The starting design is an antibody Fv set against an acidic stretch of a DUF4845 domain-containing protein from an unclassified Acidobacteriota bacterium. Every structure and binding effect here is a model prediction, not an experimental finding.

Target: MKVLIKLLIVALIANGTWRVGTAYMSYYKFKDAVRETTQHRGTKSDAQIHDRVFELANEYDIPVTDENLTITRQEDHTIVDGSYIQPIDIVPTFRYNWPFKVHIDTFVDGGPLPTVR

Starting design: VH: EVQLQESGPSLVKPSQTLSLTCSVTGDSVSLGRWSWIRKFPGNKLEYMGYINFIGLTNYHPSLKSRISITRDTSKNQYYLQLNSVTTEDTATYYCARRSFQYWGQGTSVTVSS VL: DIVLTQSPATLSVTPGDSVSLSCRASQSVGRNLHWYQQKSHESPRLLIKYASTLESGIPSRFSGSGSGTDFTLSINSVETEDFGMYFCQQRSAYRVTFGGGTKLEIK

Here is the predicted structure of the unmutated complex.
Amino acid sequence: MKVLIKLLIVALIANGTWRVGTAYMSYYKFKDAVRETTQHRGTKSDAQIHDRVFELANEYDIPVTDENLTITRQEDHTIVDGSYIQPIDIVPTFRYNWPFKVHIDTFVDGGPLPTVR
Amino acid sequence: EVQLQESGPSLVKPSQTLSLTCSVTGDSVSLGRWSWIRKFPGNKLEYMGYINFIGLTNYHPSLKSRISITRDTSKNQYYLQLNSVTTEDTATYYCARRSFQYWGQGTSVTVSS
Amino acid sequence: DIVLTQSPATLSVTPGDSVSLSCRASQSVGRNLHWYQQKSHESPRLLIKYASTLESGIPSRFSGSGSGTDFTLSINSVETEDFGMYFCQQRSAYRVTFGGGTKLEIK
């Protein structure tokens, strides 16, 4: 009885850790993809960047909307700022609404590095 | 070009399991989200669920006890399994890429004894 | 779940007419509302993404407008190839949902 209870507890912890880990994997892959997109924005309009960011959110299973994510273009960099809630089933009977905060500030691909003769 | 093609039986008896395959070319099922949608008689569309890039699934709540979406990345295919079907599961079934620019042609499935 | 209500259910028009199709969401979806056309025996085709952005290869007679809860698909000068079903779709919540559809038919 005690051994079976201990094995169940370990399995529940392992499953919860895996589920949280996969949520963070999606979060970081989304951030990396958004960072790449904003770095190489080129001549894209604000709407094109907006639509691309939301397509990436869908691709990586990130539940963001226009109400909780904003994209701001500045002269030499682009800022993506917002937050979302990811429901995570930590254990089969318990779901936790895990908050994620997104703040990405990237410089547009620019000129050469300083050089020494 | 991304192309999707559904395959599977067109007739399934009540209480049996409906199994469908979506074959994908031009993209990898290991990237993005891959969905199943069905259209009932009367032109009503229902989003059934998806499998994401790491193999995790999300299902419509009304189907959660009966549905399974899986994939085989080596064959570049993903699958729908719907258990304990009834005549209310008669529909045309579509596979679609996550942004819905690319749909399969659809396969009609009738549940009848 | 977010319920999308399309109106009218059926719209009978003559080629050359201009029409508007309505989609109303039960709660705000921002710009995350998309329009599809489905002709008989074909798969749905994406027309408009993010409320107003025309998908590549779609004729310019199609346009979309709206944000939040009220959305409109407009067809300027309907052509014979445009008859069929039209669906709206939202992706802003965790679950994708579709509207009930509007049938565009020849008068």

Binder residues carry H: or L: for the heavy or light chain, and target residues have no prefix. Numbering is sequential along each chain.

The heavy chain surrounds Asp61, reaches Asn58 and Glu59, and rests against the helix bearing Thr22 and Ser26. The light chain covers Asp51, Phe54 and Glu55, and the loop from Pro63 to Glu67. Each variant is compared with its parent, the best design so far.

## Across the light chain

L:Arg31Lys changes a partner of His50, Asp51 and Asp66, L:Tyr50Trp a ring against Asp51, Phe54 and Glu55, and L:Tyr94Leu a ring against Pro63. Is this a stronger or weaker candidate?

Far weaker, the prediction says, with no reliable placement on the target. Each substitution keeps its broad chemical class, so shape or reach may matter.

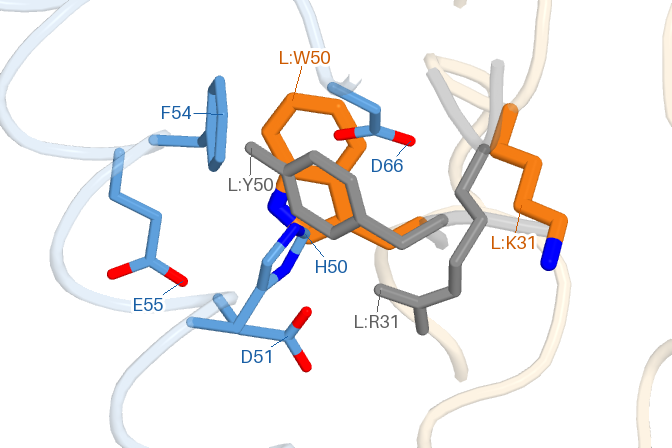
L:Tyr50Trp and L:Arg31Lys near His50, Asp51, Phe54, Glu55 and Asp66, with old side chains gray, new ones orange and target residues blue. Only one of the repeated predictions is pictured each time, with dashes for its possible hydrogen bonds; some don't hold up in repeat predictions, and the text doesn't count them.

## A leucine and a proline

H:Ile54Leu changes a contact with Thr22, while L:Ala93Pro replaces a residue with no steady partner. Should we expect binding to hold, rise or fall?

It is predicted to rise, and this becomes the parent. H:Leu54 reaches Met25 as well as Thr22, and L:Pro93 lies against Pro63 and Thr65. Either added contact could explain the gain, which comes despite H:Arg98 losing its backbone hydrogen bond to Asn58.

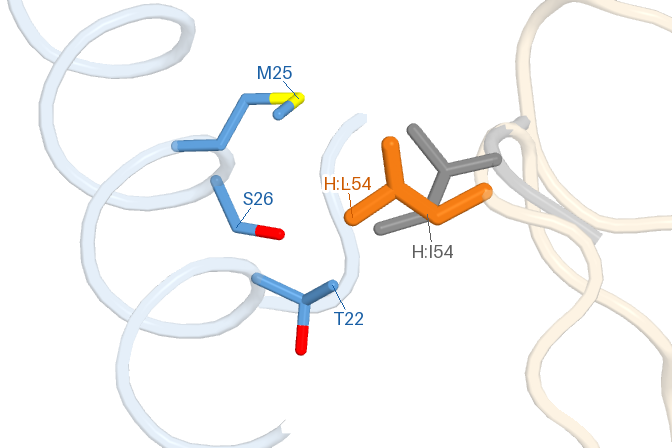
H:Ile54Leu beside Thr22, Met25 and Ser26.

## Beside the acidic residues

H:Asn52Ser shortens a hydrogen-bond partner of Asp61, H:Arg97Asn removes a salt bridge to Glu59, and L:Gly30Ser adds a side chain where glycine grazes Asp66. Is that affinity-enhancing, reducing or neutral?

Sharply reducing, as modelled, and the binding mode is uncertain. Lost polar contacts or a loop that needs glycine could be responsible.

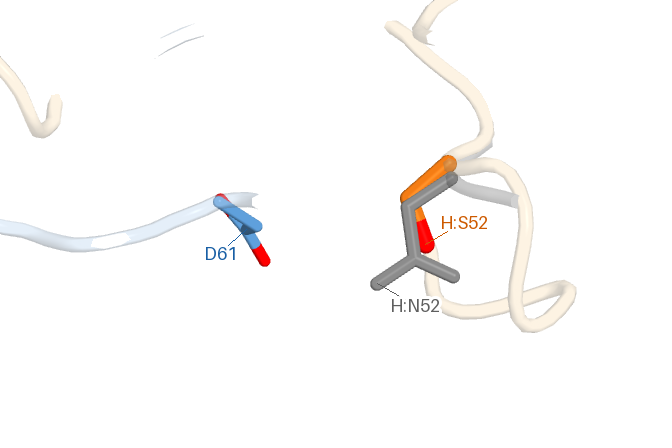
H:Asn52Ser next to Asp61.

## Along CDR-H2

H:Tyr50His and H:Asn52Tyr alter residues that hydrogen-bond to Asp61, and H:Leu56Arg replaces a faint contact with Thr22. Stronger or weaker?

Much weaker, by prediction, with no convincing complex. A carboxylate enclosed by protein needs well-placed donors, and these substitutions may disturb them.

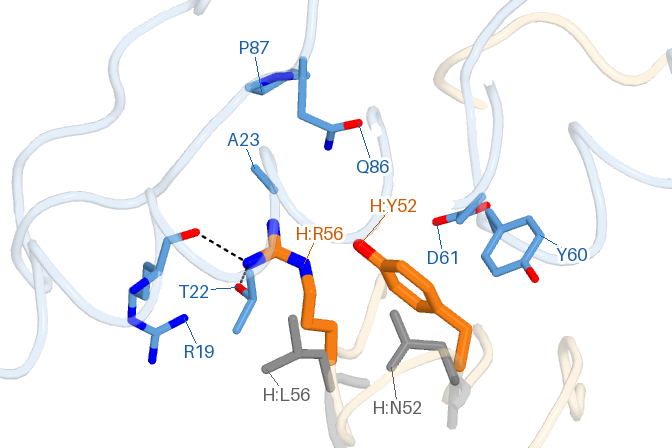
H:Leu56Arg and H:Asn52Tyr among Arg19, Thr22, Ala23, Tyr60, Asp61, Gln86 and Pro87.

## Two light-chain tyrosines

L:Tyr50Arg replaces the ring against Asp51, Phe54 and Glu55. L:Tyr94Phe takes the hydroxyl from a residue that touches Pro63 and hydrogen-bonds to Gln86. Will the variant keep, gain or lose binding?

It is expected to keep it, and the parent stays. L:Arg50 retains contact with Phe54 and forms salt bridges to Asp51 and Asp66, while L:Phe94 touches Pro63 and Pro87. These gains may offset the lost hydrogen bonds, including one from L:Arg31 to His50.

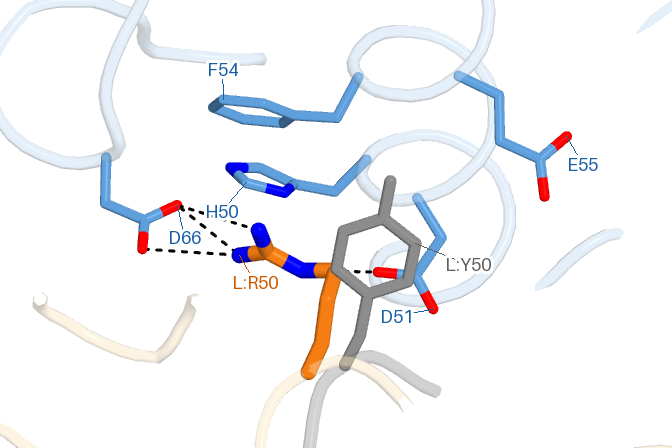
L:Tyr50Arg with His50, Asp51, Phe54, Glu55 and Asp66.

## A lysine and a serine

H:Arg33Lys changes a residue that hydrogen-bonds to Asn58 and forms a salt bridge with Asp61. L:Thr53Ser trims a hydrogen-bond partner of Asp51. How does this affect affinity?

The predicted effect is neutral, so neither is kept. Both replacements preserve those contacts, suggesting that the charge and hydroxyl are what count. Nearby, Glu55 trades its salt bridge with L:Lys49 for one with L:Arg91.

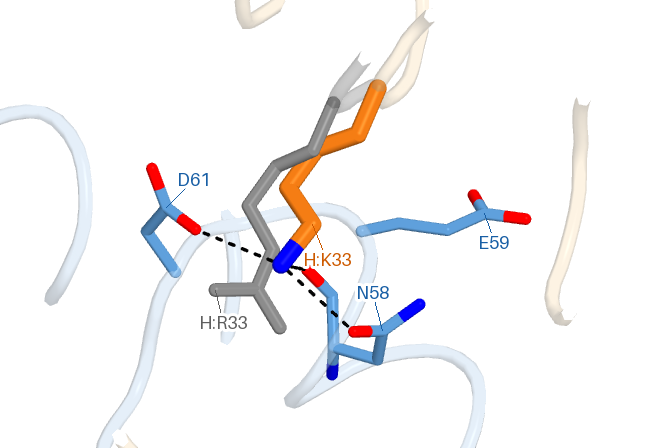
H:Arg33Lys with Asn58, Glu59 and Asp61.

## Moving rings around

H:Tyr50Val removes a donor to Asp61, and H:Phe53Met replaces a ring against Ser26, Lys29 and Tyr60. L:Arg31Tyr changes the partner of His50, Asp51 and Asp66. Is the candidate stronger or weaker?

Far weaker in the model, which cannot place it with confidence. Giving up a donor, a flat packing surface and a charge together may be too much.

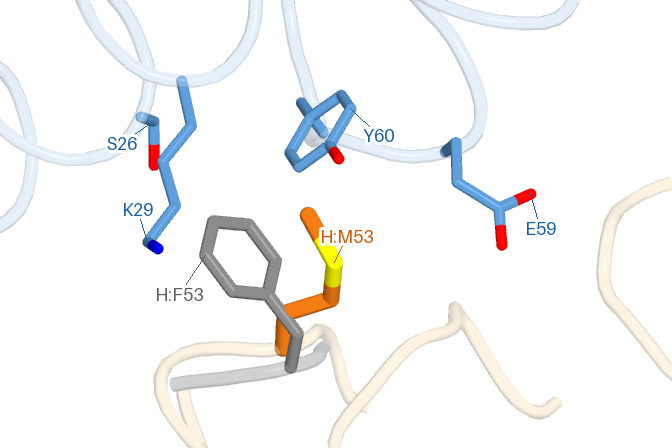
H:Phe53Met near Ser26, Lys29, Glu59 and Tyr60, with the variant laid onto the parent's pose.

## CDR-H1 and CDR-L2

H:Gly32Ile adds bulk where glycine brushes Glu59, H:Arg33Ile replaces the partner of Asn58 and Asp61, and L:Tyr50Lys replaces the ring on Phe54. Does binding hold, rise or fall?

It is predicted to fall steeply, leaving no dependable arrangement. Isoleucine offers Asp61 neither charge nor a side-chain donor, a plausible cause, though not an isolated one.

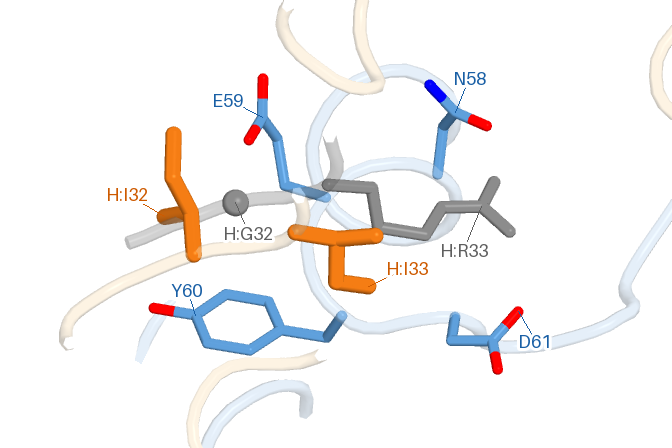
H:Arg33Ile and H:Gly32Ile near Asn58, Glu59, Tyr60 and Asp61.

## The two CDR3 loops

H:Arg98Gly and H:Ser99Asn change residues that only skim Asn58, while L:Arg91Gln replaces one with no stable contact. Enhancing, reducing or neutral?

Enhancing, as computed, and all three pass into the new parent. H:Gly98 restores the backbone hydrogen bond to Asn58. H:Asn99 lightly touches Glu55 and Asn58, and L:Gln91 grazes Asn58. Even against an acidic surface, shedding poorly paired arginines may let the loops settle closer.

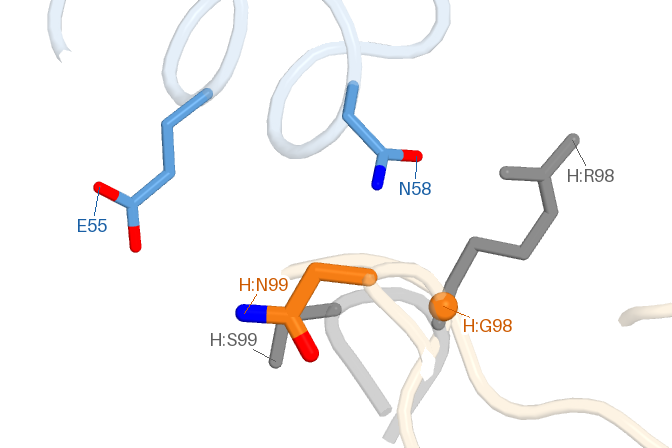
H:Arg98Gly and H:Ser99Asn beside Glu55 and Asn58.

## Against the helices

H:Phe53Tyr adds a hydroxyl by Ser26, Lys29 and Tyr60, and H:Leu54Tyr enlarges the contact with Thr22 and Met25. L:Tyr50Met replaces a ring now against His50, Asp51 and Phe54. Is this stronger or weaker?

Much weaker, the model suggests, with no trustworthy fit. Crowding by the new tyrosines is one possibility, and loss of the light-chain ring another.

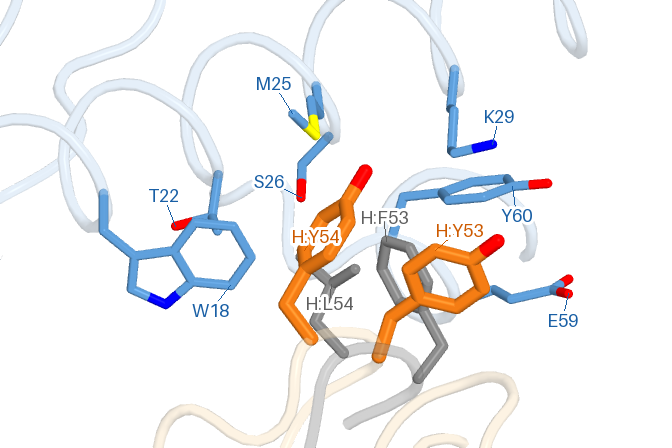
H:Leu54Tyr and H:Phe53Tyr with Trp18, Thr22, Met25, Ser26, Lys29, Glu59 and Tyr60.

## Longer side chains

L:Gly30Met changes a glycine whose backbone hydrogen-bonds to Glu67, and L:Thr53Arg replaces the hydroxyl bonded to Asp51. Is binding kept, gained or lost?

A large loss is predicted. L:Arg53 touches Ala47 and forms a salt bridge with Asp51, but L:Met30 merely rests against Glu67. H:Gly98 also loses its bond to Asn58, and L:Tyr94 leaves Pro87. The extra bulk may shift the binder at a cost the salt bridge cannot repay.

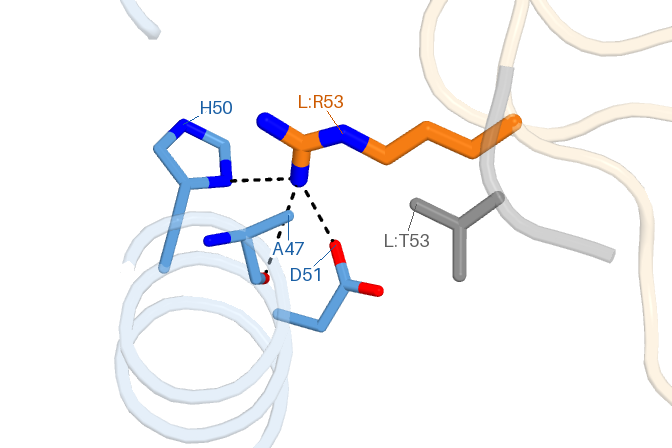
L:Thr53Arg beside Ala47, His50 and Asp51.

## CDR-H1 and CDR-L3

H:Arg33Lys returns at Asn58 and Asp61. L:Pro93Ala shrinks a contact with Pro63 and Thr65, and L:Tyr94Phe changes a residue touching Pro63 and Pro87 and bonded to the Ile85 backbone. Which way does affinity move?

Neither way appreciably, by prediction, so the parent stands. The Thr65 contact and Ile85 bond go, but lysine keeps the salt bridge and both light-chain residues still meet Pro63, which may be enough.

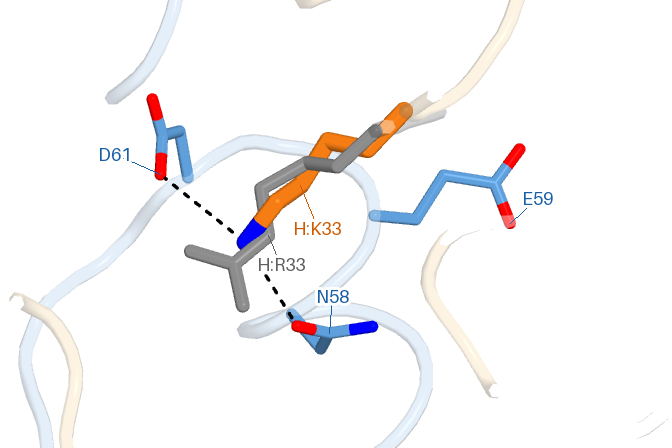
H:Arg33Lys near Asn58, Glu59 and Asp61.

## Histidines and an arginine

H:Arg33His alters the partner of Asn58 and Asp61, L:Gly30Arg the glycine bonded to Glu67, and L:Tyr50His the ring against His50, Asp51 and Phe54. A stronger candidate, or a weaker one?

Far weaker, as predicted, with its position unresolved. Histidine is shorter than arginine and mostly uncharged, so it may serve Asp61 poorly. This variant also replaces L:Gly30, as other poor performers did.

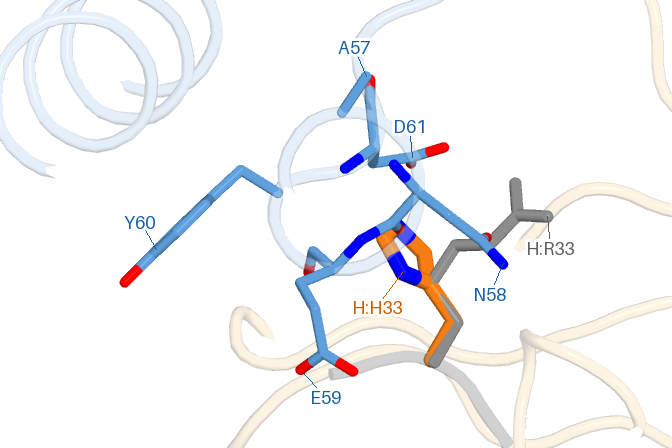
H:Arg33His near Ala57, Asn58, Glu59, Tyr60 and Asp61, with the variant laid onto the parent's pose.

## Trimming the light chain

L:Thr53Ser shortens the partner of Asp51, L:Tyr94Phe removes the hydroxyl bonded to Ile85, and L:Val96Ala shrinks a residue without steady target contact. Should binding hold, rise or fall?

It is expected to hold, and the parent is unchanged. Serine still bonds to Asp51, phenylalanine still covers Pro63 and Pro87, and alanine finds no partner. The trimmed groups appear dispensable.

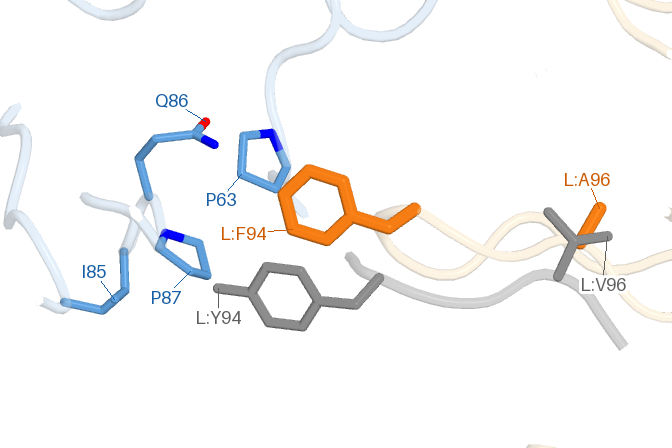
L:Tyr94Phe and L:Val96Ala with Pro63, Ile85, Gln86 and Pro87.

## Larger heavy-chain residues

H:Leu31Tyr and H:Gly32Ala enlarge residues that just brush Glu59, and H:Leu54Trp enlarges the one against Thr22 and Met25. Does this enhance affinity, reduce it or leave it alone?

It reduces predicted affinity. H:Trp54 adds contacts with Trp18 and Lys29 and a hydrogen bond to Ser26, while H:Tyr31 and H:Ala32 make no steady contact. Meanwhile H:Phe53 leaves Ser26 and Tyr60, and H:Leu56 leaves Thr22. Tryptophan may gain its surface by displacing its neighbors.

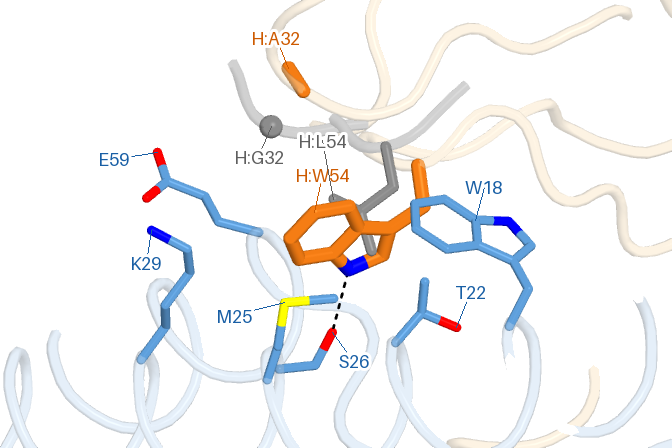
H:Leu54Trp and H:Gly32Ala with Trp18, Thr22, Met25, Ser26, Lys29 and Glu59.

## An asparagine in CDR-L3

H:Arg33Lys, at Asn58 and Asp61, again accompanies L:Tyr94Phe, at Pro63, Pro87 and Ile85. With them comes L:Ser92Asn, where serine has no steady partner. Stronger or weaker?

Stronger, the prediction says, and all three are kept. H:Lys33 retains the salt bridge and adds a bond to the Asn58 backbone, while L:Phe94 lies against Asp61 and Pro63. L:Asn92 only grazes Asn58, but L:Gln91 now hydrogen-bonds to that residue, and L:Asn32 to the Val64 backbone. The asparagine may help by reseating its loop, though it is never tested alone.

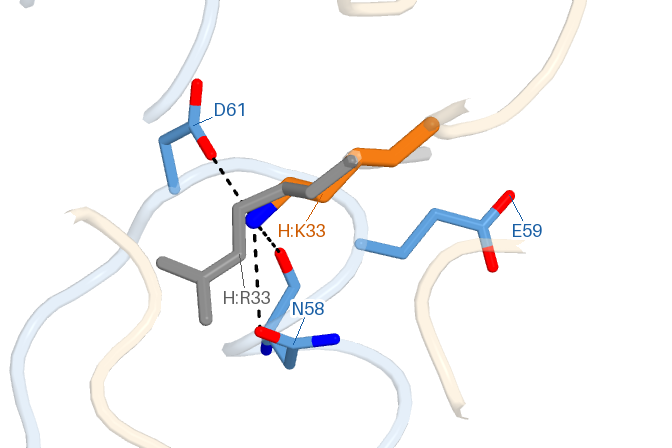
H:Arg33Lys alongside Asn58, Glu59 and Asp61.

## What the target wants

That variant is the best overall, predicted to bind far better than the start and with a confidently modelled interface. It carries H:Arg33Lys, H:Ile54Leu, H:Arg98Gly, H:Ser99Asn, L:Arg91Gln, L:Ser92Asn, L:Ala93Pro and L:Tyr94Phe.

Final design: VH: EVQLQESGPSLVKPSQTLSLTCSVTGDSVSLGKWSWIRKFPGNKLEYMGYINFLGLTNYHPSLKSRISITRDTSKNQYYLQLNSVTTEDTATYYCARGNFQYWGQGTSVTVSS VL: DIVLTQSPATLSVTPGDSVSLSCRASQSVGRNLHWYQQKSHESPRLLIKYASTLESGIPSRFSGSGSGTDFTLSINSVETEDFGMYFCQQQNPFRVTFGGGTKLEIK

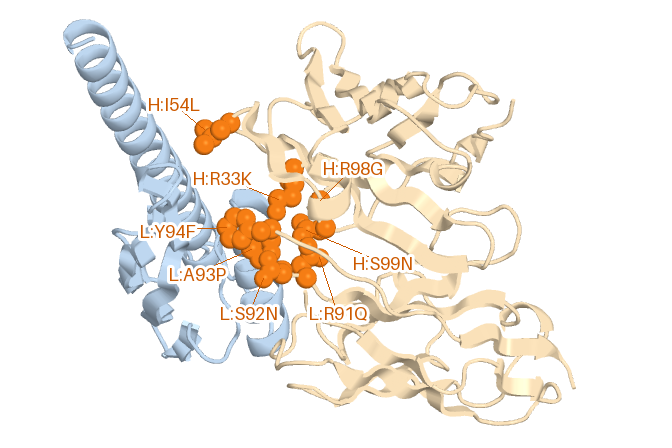
The final complex, with the target pale blue, the binder pale orange and side chains that differ from the start as orange spheres.

The predictions favor a polar center built around Asn58 and Asp61. Asp61 takes a long cation, arginine or lysine, at H:33, with hydrogen bonds from H:Tyr50 and H:Asn52. Asn58 pairs with that same cation, the H:Gly98 backbone and L:Gln91.

Around this center, they favor H:Phe53 against Ser26, Lys29 and Tyr60, a leucine at H:54 against Thr22 and Met25, and L:Pro93 with an aromatic ring at L:94 over Pro63. Tyrosine at L:50 suits Phe54, though arginine is tolerated, and threonine or serine at L:53 suffices for Asp51.

They argue against replacing L:Gly30 or L:Arg31, putting large rings at H:54, or stripping Asp61 of its partners, although each warning rests on combined substitutions. Nor do they reward positive charge for its own sake: on this acidic surface, close fit and well-placed hydrogen bonds appear to matter more.